Designing a nanobody against the sulfur relay protein TusB/DsrH

The target is the sulfur relay protein TusB/DsrH from Alcanivoracaceae, or possibly one domain of it.

Target sequence: MSTLHLVAFSPSRTDLLAQVAACLGENDEVVLLEAGVFIAGNAAACATFTGTRCYVLQDETVLAADGMAAIDWATLIALTESHPRCLSWWP

The binder is a nanobody, starting from this sequence: EVQLVESGGGVVQPGGSLRLSCAASGSISGLSAMAWYRQAPGKQRELVAYITSEGEADSADSVKGRFTISRVNAKDTVYLQMNSLRPEDTALYYCYMQLLRGGEYYTYWGQGTLVTVSS

Folding the sequences together gives this model.
Amino acid sequence: MSTLHLVAFSPSRTDLLAQVAACLGENDEVVLLEAGVFIAGNAAACATFTGTRCYVLQDETVLAADGMAAIDWATLIALTESHPRCLSWWP
Amino acid sequence: EVQLVESGGGVVQPGGSLRLSCAASGSISGLSAMAWYRQAPGKQRELVAYITSEGEADSADSVKGRFTISRVNAKDTVYLQMNSLRPEDTALYYCYMQLLRGGEYYTYWGQGTLVTVSS
Repeated sequence: MSTLHLVAFSPSRTDLLAQVAACLGENDEVVLLEAGVFIAGNAAACATFTGTRCYVLQDETVLAADGMAAIDWATLIALTESHPRCLSWWP
Repeated sequence: EVQLVESGGGVVQPGGSLRLSCAASGSISGLSAMAWYRQAPGKQRELVAYITSEGEADSADSVKGRFTISRVNAKDTVYLQMNSLRPEDTALYYCYMQLLRGGEYYTYWGQGTLVTVSS
């Protein structure tokens, strides 16, 4: 069973980053959205997701960390529909 | 509709300082997340600093200790104080805003203000 994690908090919330890391399963995927898009610009915070497929809901012209893919709203909806479980992480 | 207008860009010598301003206008009230991004010629836009609706703020590692974001909510304005400027800081600087309004999420970009650091 794979979980889609919707991460909507800034890289300043290291407590929440630790909680997400503790919940990440082998086949889980992550979407960074809202304040979570700022994680894509913070190398230390991005290390939390090393080895995990990560997406960022952001304009494709914006630099994202290695291994992250910029996605649009339509792709986010498709991801939520293709995962049996979604967990949302808010500040 | 929200419009973001940047100002304060210009030419400055290495080691100098500039303060960028971004004024938001239109249908805004309360806190929203705001940020500065920059784009050097031939490169993608990169995060410089952010401030969340909860007041959490930080700067990217490449500018940490030199650039500080700040915000005056009563004026719907965000600032970027840039100190100890280097030639590699030369870029077009964009204001960015996220707004959660009526259960809907919006993002806005300004048109940019140019900062040139050269001797």

The site combines helical target residues, including Ala35, Phe38 and Gly41, with loop residues, including Ser10 to Arg13, Glu34, Asn42 and Thr61 to Leu63. The nanobody meets it with its framework and its binding loops, CDR1, CDR2 and CDR3. Each chain is numbered sequentially, without an antibody numbering scheme.

All structures and effects on binding here are computed, and none is measured. Every change is in the binder, and each design is built on and compared with the current lead, initially the starting nanobody.

If p.Tyr50Ser/p.Ala57Ile were made, would binding suffer?

Result: No, it is predicted to improve, and this becomes the current lead. In CDR2, Tyr50 lay against target Ser10, Pro11 and Phe38 and hydrogen-bonded to Ser12; Ser50 keeps only Phe38. Binder Glu56 trades its contacts with target Ser10 and Ser12 for a salt bridge to Arg13, while binder Asp58 now meets target Pro11 and hydrogen-bonds to Asn42. Removing the bulky ring may let these acids settle into place. Ile57, like the alanine, only grazes target Ser12, though neither change is tested alone.

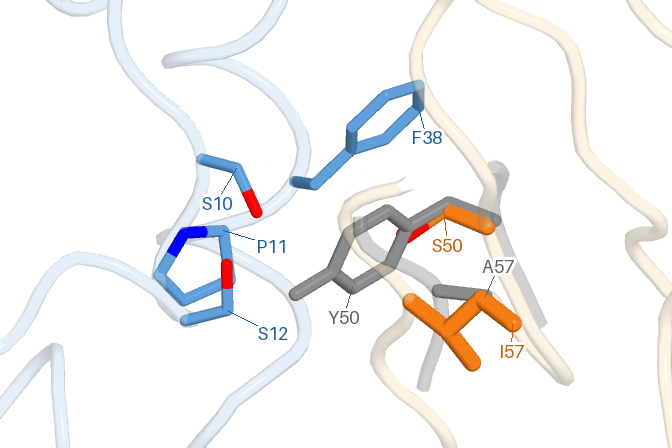
p.Tyr50Ser/p.Ala57Ile near target Ser10, Pro11, Ser12 and Phe38, with old side chains gray, new ones orange and target residues blue. Throughout, dashed lines are the polar contacts of just the one model drawn; some don't hold up in repeat predictions, and the text doesn't count them.

Does p.Asp58Glu/p.Tyr96Ser raise, lower or preserve binding?

Result: It lowers predicted binding sharply, leaving no reliable pose. Glutamate keeps the charge of Asp58 but may be too long for the hydrogen bond to target Asn42. In CDR3, serine removes the ring that Tyr96 rested against target Phe38.

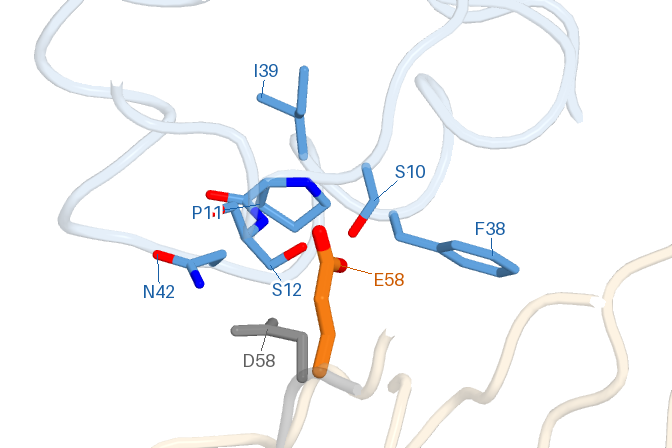
p.Asp58Glu, laid onto the earlier pose, near target Pro11, Phe38 and Asn42.

A quick check on p.Glu56Arg/p.Tyr96Lys: gain, loss or wash?

Result: A large predicted loss, with no convincing placement. Arginine puts a positive charge where Glu56 paired with the positive target Arg13, inviting repulsion. Lysine brings another charge to the aromatic contact with target Phe38. Either could be responsible.

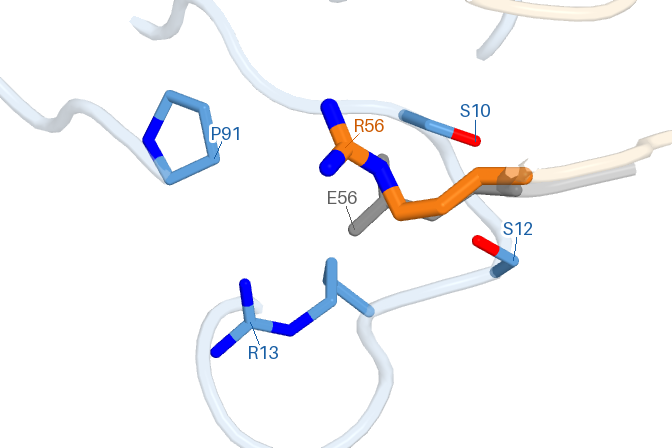
p.Glu56Arg, laid onto the earlier pose, near target Ser12 and Arg13.

Does p.Ala33Leu/p.Asp58Arg damage binding?

Result: It does; predicted binding suffers badly and the docking becomes uncertain. Ala33 in CDR1 already touches target Phe38, so leucine may not fit. Arginine replaces the short acid beside target Pro11 and Asn42 with a long, oppositely charged chain.

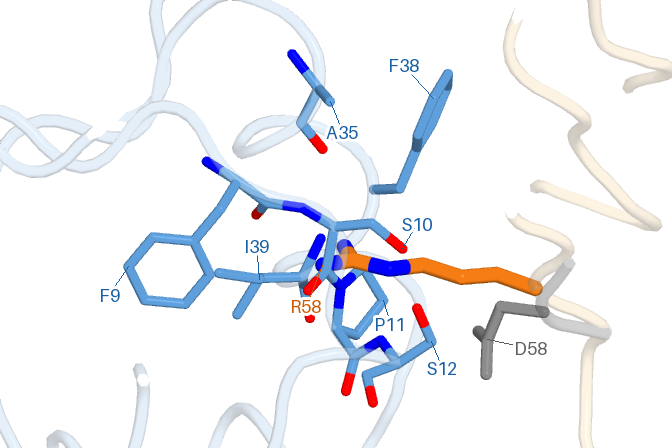
p.Asp58Arg, laid onto the earlier pose, near target Pro11, Ser12 and Phe38.

Would p.Ala33Val/p.Ile57Ala make the binder better?

Result: Probably not; it looks far worse, with no dependable predicted pose. Position 57, at the edge of target Ser12, merely returns to its starting alanine. Suspicion therefore leans toward Val33, whose branched side chain could crowd target Phe38.

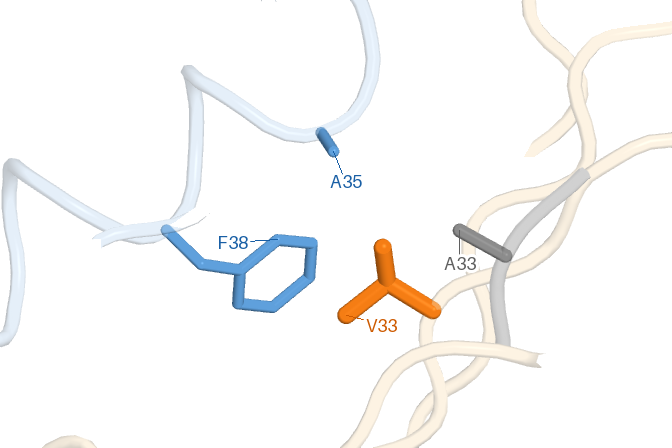
p.Ala33Val near target Ala35 and Phe38.

If p.Thr52Leu/p.Leu100Trp were made, would binding suffer?

Result: Yes, severely in the prediction, which finds no settled pose. Thr52 in CDR2 only brushed target Ser10 and Ala35, and Leu100 in CDR3 hardly reached target Glu34. Larger hydrophobic groups may suit these mostly polar neighbors poorly, but such faint contacts explain little.

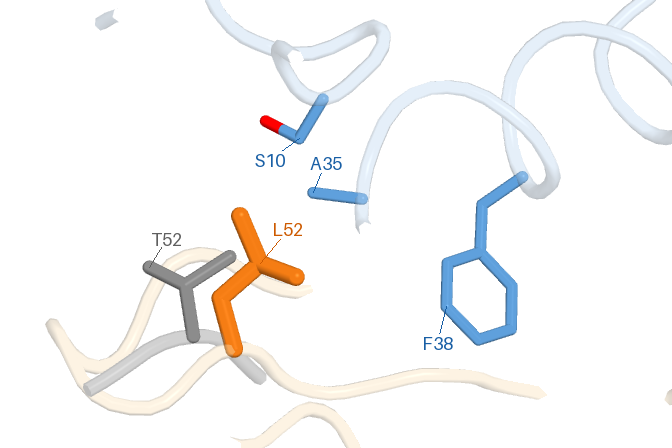
p.Thr52Leu near target Ser10, Ala35 and Phe38.

Does p.Ser50Gly/p.Tyr96Trp raise, lower or preserve binding?

Result: It greatly lowers predicted binding, and the complex cannot be placed with confidence. Both original residues touch target Phe38. Glycine removes one side chain and loosens the backbone, while tryptophan enlarges the other, plausibly distorting the pocket around that ring.

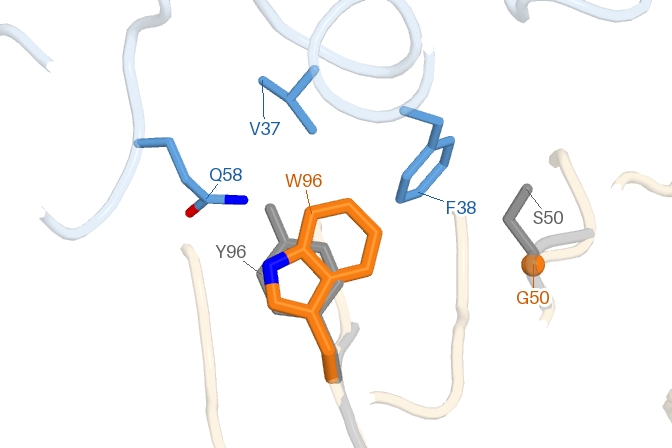
p.Ser50Gly/p.Tyr96Trp, laid onto the earlier pose, near target Val37, Phe38 and Gln58.

Is p.Ala33Val/p.Ile57Ser a gain, a loss or a wash?

Result: A heavy predicted loss, without a trustworthy pose. Serine puts a small polar group at the marginal contact with target Ser12. Valine has now fared badly with two different partners, consistent with little spare room at target Phe38, although both designs also remove Ile57.

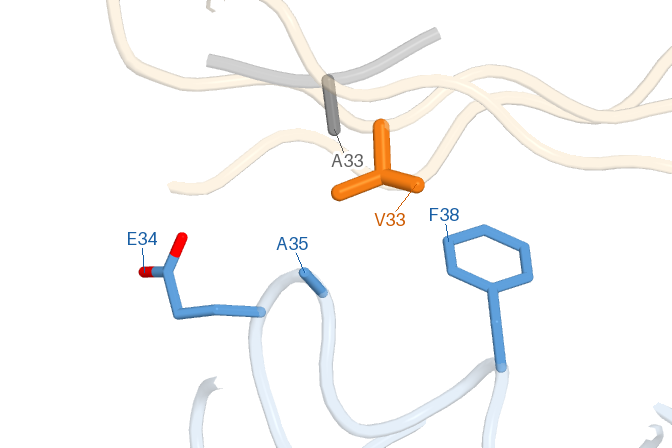
p.Ala33Val near target Glu34, Ala35 and Phe38.

Does p.Leu100His/p.Tyr105Phe damage binding?

Result: It doesn't; predicted binding improves, and both CDR3 changes join p.Tyr50Ser/p.Ala57Ile in the current lead. Where leucine scarcely touched target Glu34, His100 hydrogen-bonds to it, as a ring that can donate a hydrogen to a carboxylate is suited to do. Phe105 keeps the tyrosine's packing against target Glu34 but loses that with Trp73. The new bond is a plausible cause, though the two contributions cannot be separated.

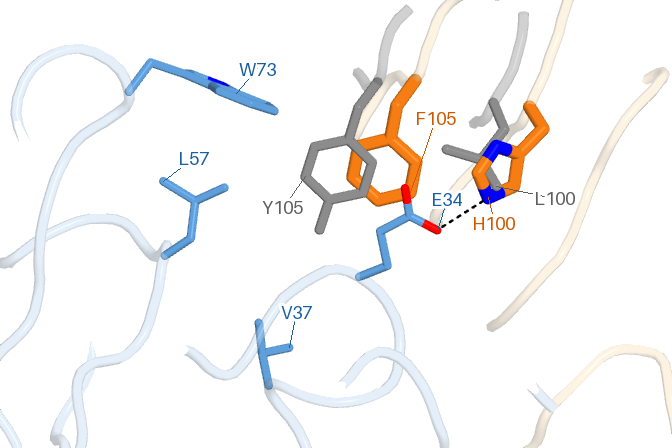
p.Leu100His/p.Tyr105Phe near target Glu34, Val37, Leu57 and Trp73.

Would p.Ala35Gly/p.Glu56Gln make the binder better?

Result: Probably not; the prediction is much worse and yields no clear pose. Glycine removes the methyl group that binder Ala35, in CDR1, sets against target Phe38. Glutamine has nearly the shape of glutamate but lacks the charge for a salt bridge with target Arg13.

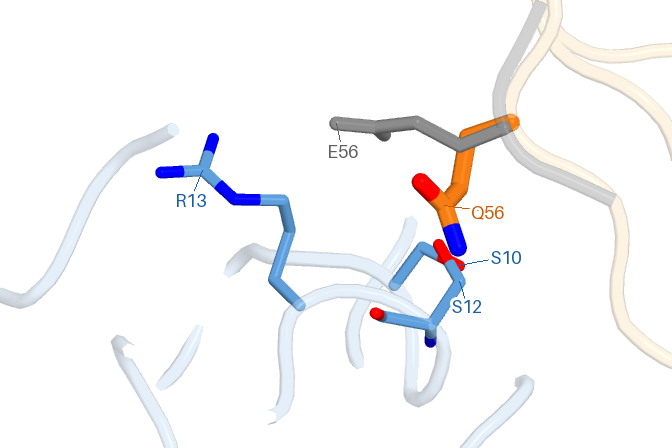
p.Glu56Gln, laid onto the earlier pose, near target Ser10, Ser12 and Arg13.

If p.Ile57Lys/p.Phe105Asn were made, would binding suffer?

Result: Yes, it is predicted to suffer greatly. Lys57 still only skims target Ser12. Asn105 leaves target Glu34 for Leu57 and Trp73, hydrophobic partners for a polar amide. Binder Gln98 loses its hydrogen bond to the backbone of target Ala35, and binder Glu46 loses target Leu63. New packing of binder Ala33 on target Ala35 and binder Tyr37 on target Phe38 apparently does not compensate.

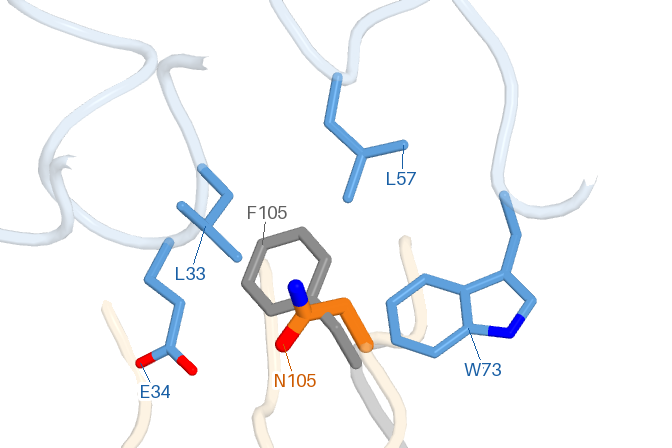
p.Phe105Asn, with the old binder laid onto the new pose, near target Glu34, Leu57 and Trp73.

Does p.Asp58Gln/p.Gln98Asn raise, lower or preserve binding?

Result: It lowers predicted binding by a wide margin. Binder Gln58 keeps target Pro11 but loses Asn42. In CDR3, Gln98 hydrogen-bonded to the backbone of target Glu34 and Ala35; the shorter asparagine reaches only Glu34. The framework also loses backbone hydrogen bonds at target Glu60 and Thr61 and packing at Gly41. Fresh contacts with target Ser12, Leu33 and Trp73 suggest a shifted fit that does not repay these losses.

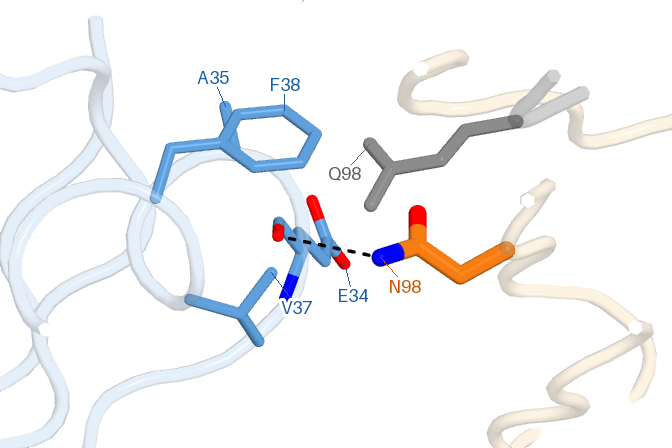
p.Gln98Asn near target Glu34, Ala35, Val37 and Phe38.

A quick check on p.Thr52Asn/p.Asp58Thr: gain, loss or wash?

Result: A steep predicted loss, with the binding position unresolved. Thr52 was barely in reach of target Ser10, so contacts say little about asparagine there. Threonine at 58 is branched and uncharged, and may not reproduce the aspartate's fit against target Pro11 and Asn42.

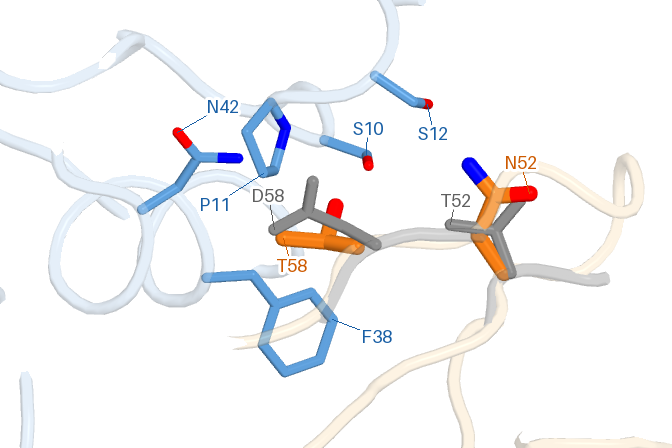
p.Thr52Asn/p.Asp58Thr, laid onto the earlier pose, near target Ser10, Pro11 and Asn42.

Does p.Thr52Glu/p.Phe105Leu damage binding?

Result: It does; predicted binding falls a long way. Glu52 turns a faint contact with target Ser10 into packing and hydrogen bonds to its side chain and backbone, and Leu105 still lies against target Glu34. However, binder Glu56 loses target Arg13, salt bridge included. The added acid may displace its neighbor, though losing the Phe105 ring could also matter.

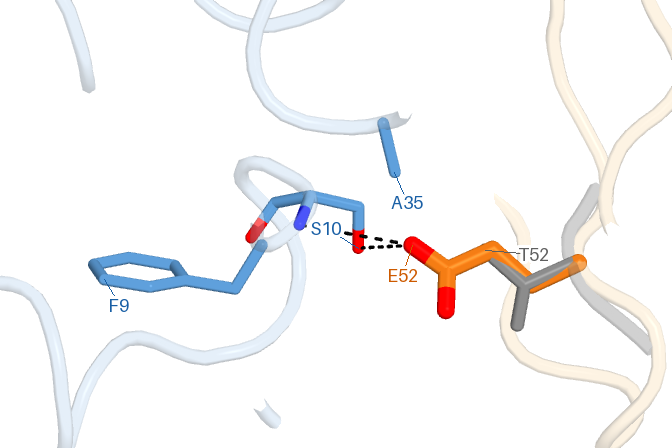
p.Thr52Glu near target Phe9, Ser10 and Ala35.

Would p.Glu56Ala/p.Tyr96Arg make the binder better?

Result: Probably not; it looks far worse, and no credible complex is predicted. Alanine cannot form the salt bridge with target Arg13, and arginine places a charge where tyrosine met the nonpolar target Phe38.

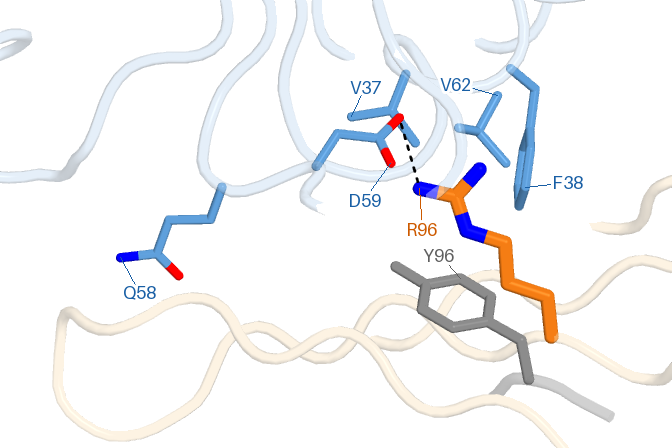
p.Tyr96Arg near target Val37, Phe38, Gln58 and Val62.

If p.Asp58Tyr/p.Tyr96Phe were made, would binding suffer?

Result: Yes, the predicted drop is large and the pose is left in doubt. Phenylalanine keeps a ring for target Phe38 and sheds only a hydroxyl. Putting bulky tyrosine in place of the aspartate at target Pro11 and Asn42 seems the greater disruption, but the hydroxyl may count too.

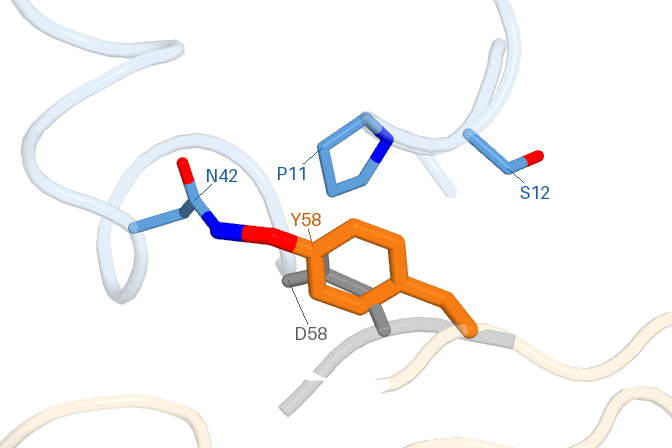
p.Asp58Tyr near target Pro11, Ser12 and Asn42.

Does p.Ser50Thr/p.Phe105Ile raise, lower or preserve binding?

Result: It lowers predicted binding drastically, giving no firm pose. Threonine adds a branch beside target Phe38, although size alone is a weak explanation, since the starting nanobody docks with tyrosine there. Isoleucine, like asparagine and leucine before it, removes the flat ring that rests on target Glu34.

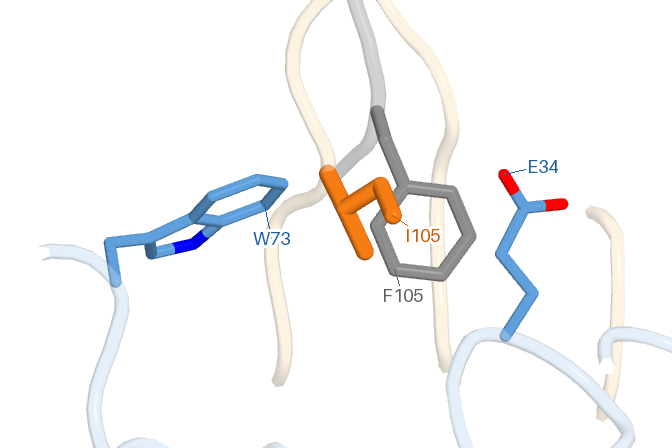
p.Phe105Ile near target Glu34 and Trp73.

The best design overall carries p.Tyr50Ser/p.Ala57Ile/p.Leu100His/p.Tyr105Phe. It is predicted to bind better than the starting nanobody, with a confidently modelled interface.

Its sequence: EVQLVESGGGVVQPGGSLRLSCAASGSISGLSAMAWYRQAPGKQRELVASITSEGEIDSADSVKGRFTISRVNAKDTVYLQMNSLRPEDTALYYCYMQLHRGGEFYTYWGQGTLVTVSS

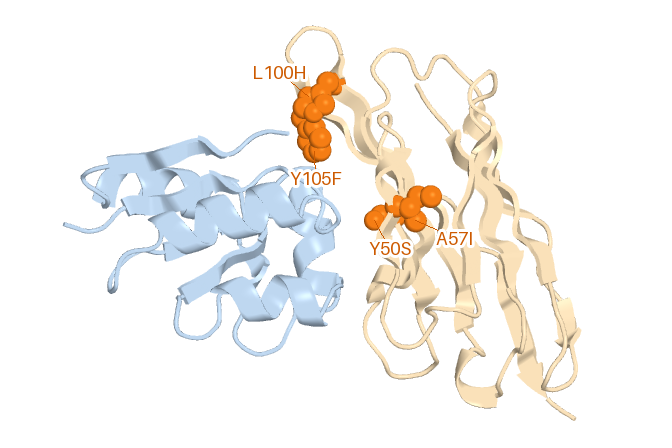
The whole final complex, with the target pale blue, the binder pale orange and side chains that differ from the start as orange spheres.

What does this target want from a binder? Because changes always come in pairs, preferences at single positions are inferences. Around target Phe38, the predictions favor a close-fitting pocket of binder residues: small Ala33, Ala35 and Ser50, aromatic Tyr96 and hydrophobic Leu47. They favor two acids in CDR2, Glu56 for the salt bridge with target Arg13 and the short Asp58 for target Pro11 and Asn42. At target Glu34, they favor Gln98, long enough to bond with the backbone of target Ala35 as well, a hydrogen-bonding His100 and an aromatic ring at 105.

The binder's framework completes the modelled interface and is never varied here. Its Arg45 pairs backbone to backbone with target Thr61 and Leu63, while its Tyr37, Gln44, Glu46 and Trp109 cover target Val62 and Leu63.

The predictions argue against enlarging Ala33, removing the charge at 56, or replacing Asp58 or Tyr96, even with close relatives. They also favor keeping Thr52 and Ile57, though their slight contacts do not show why. Extra contacts are no guarantee of better predicted binding when they come at the expense of the salt bridge or the backbone hydrogen bonds.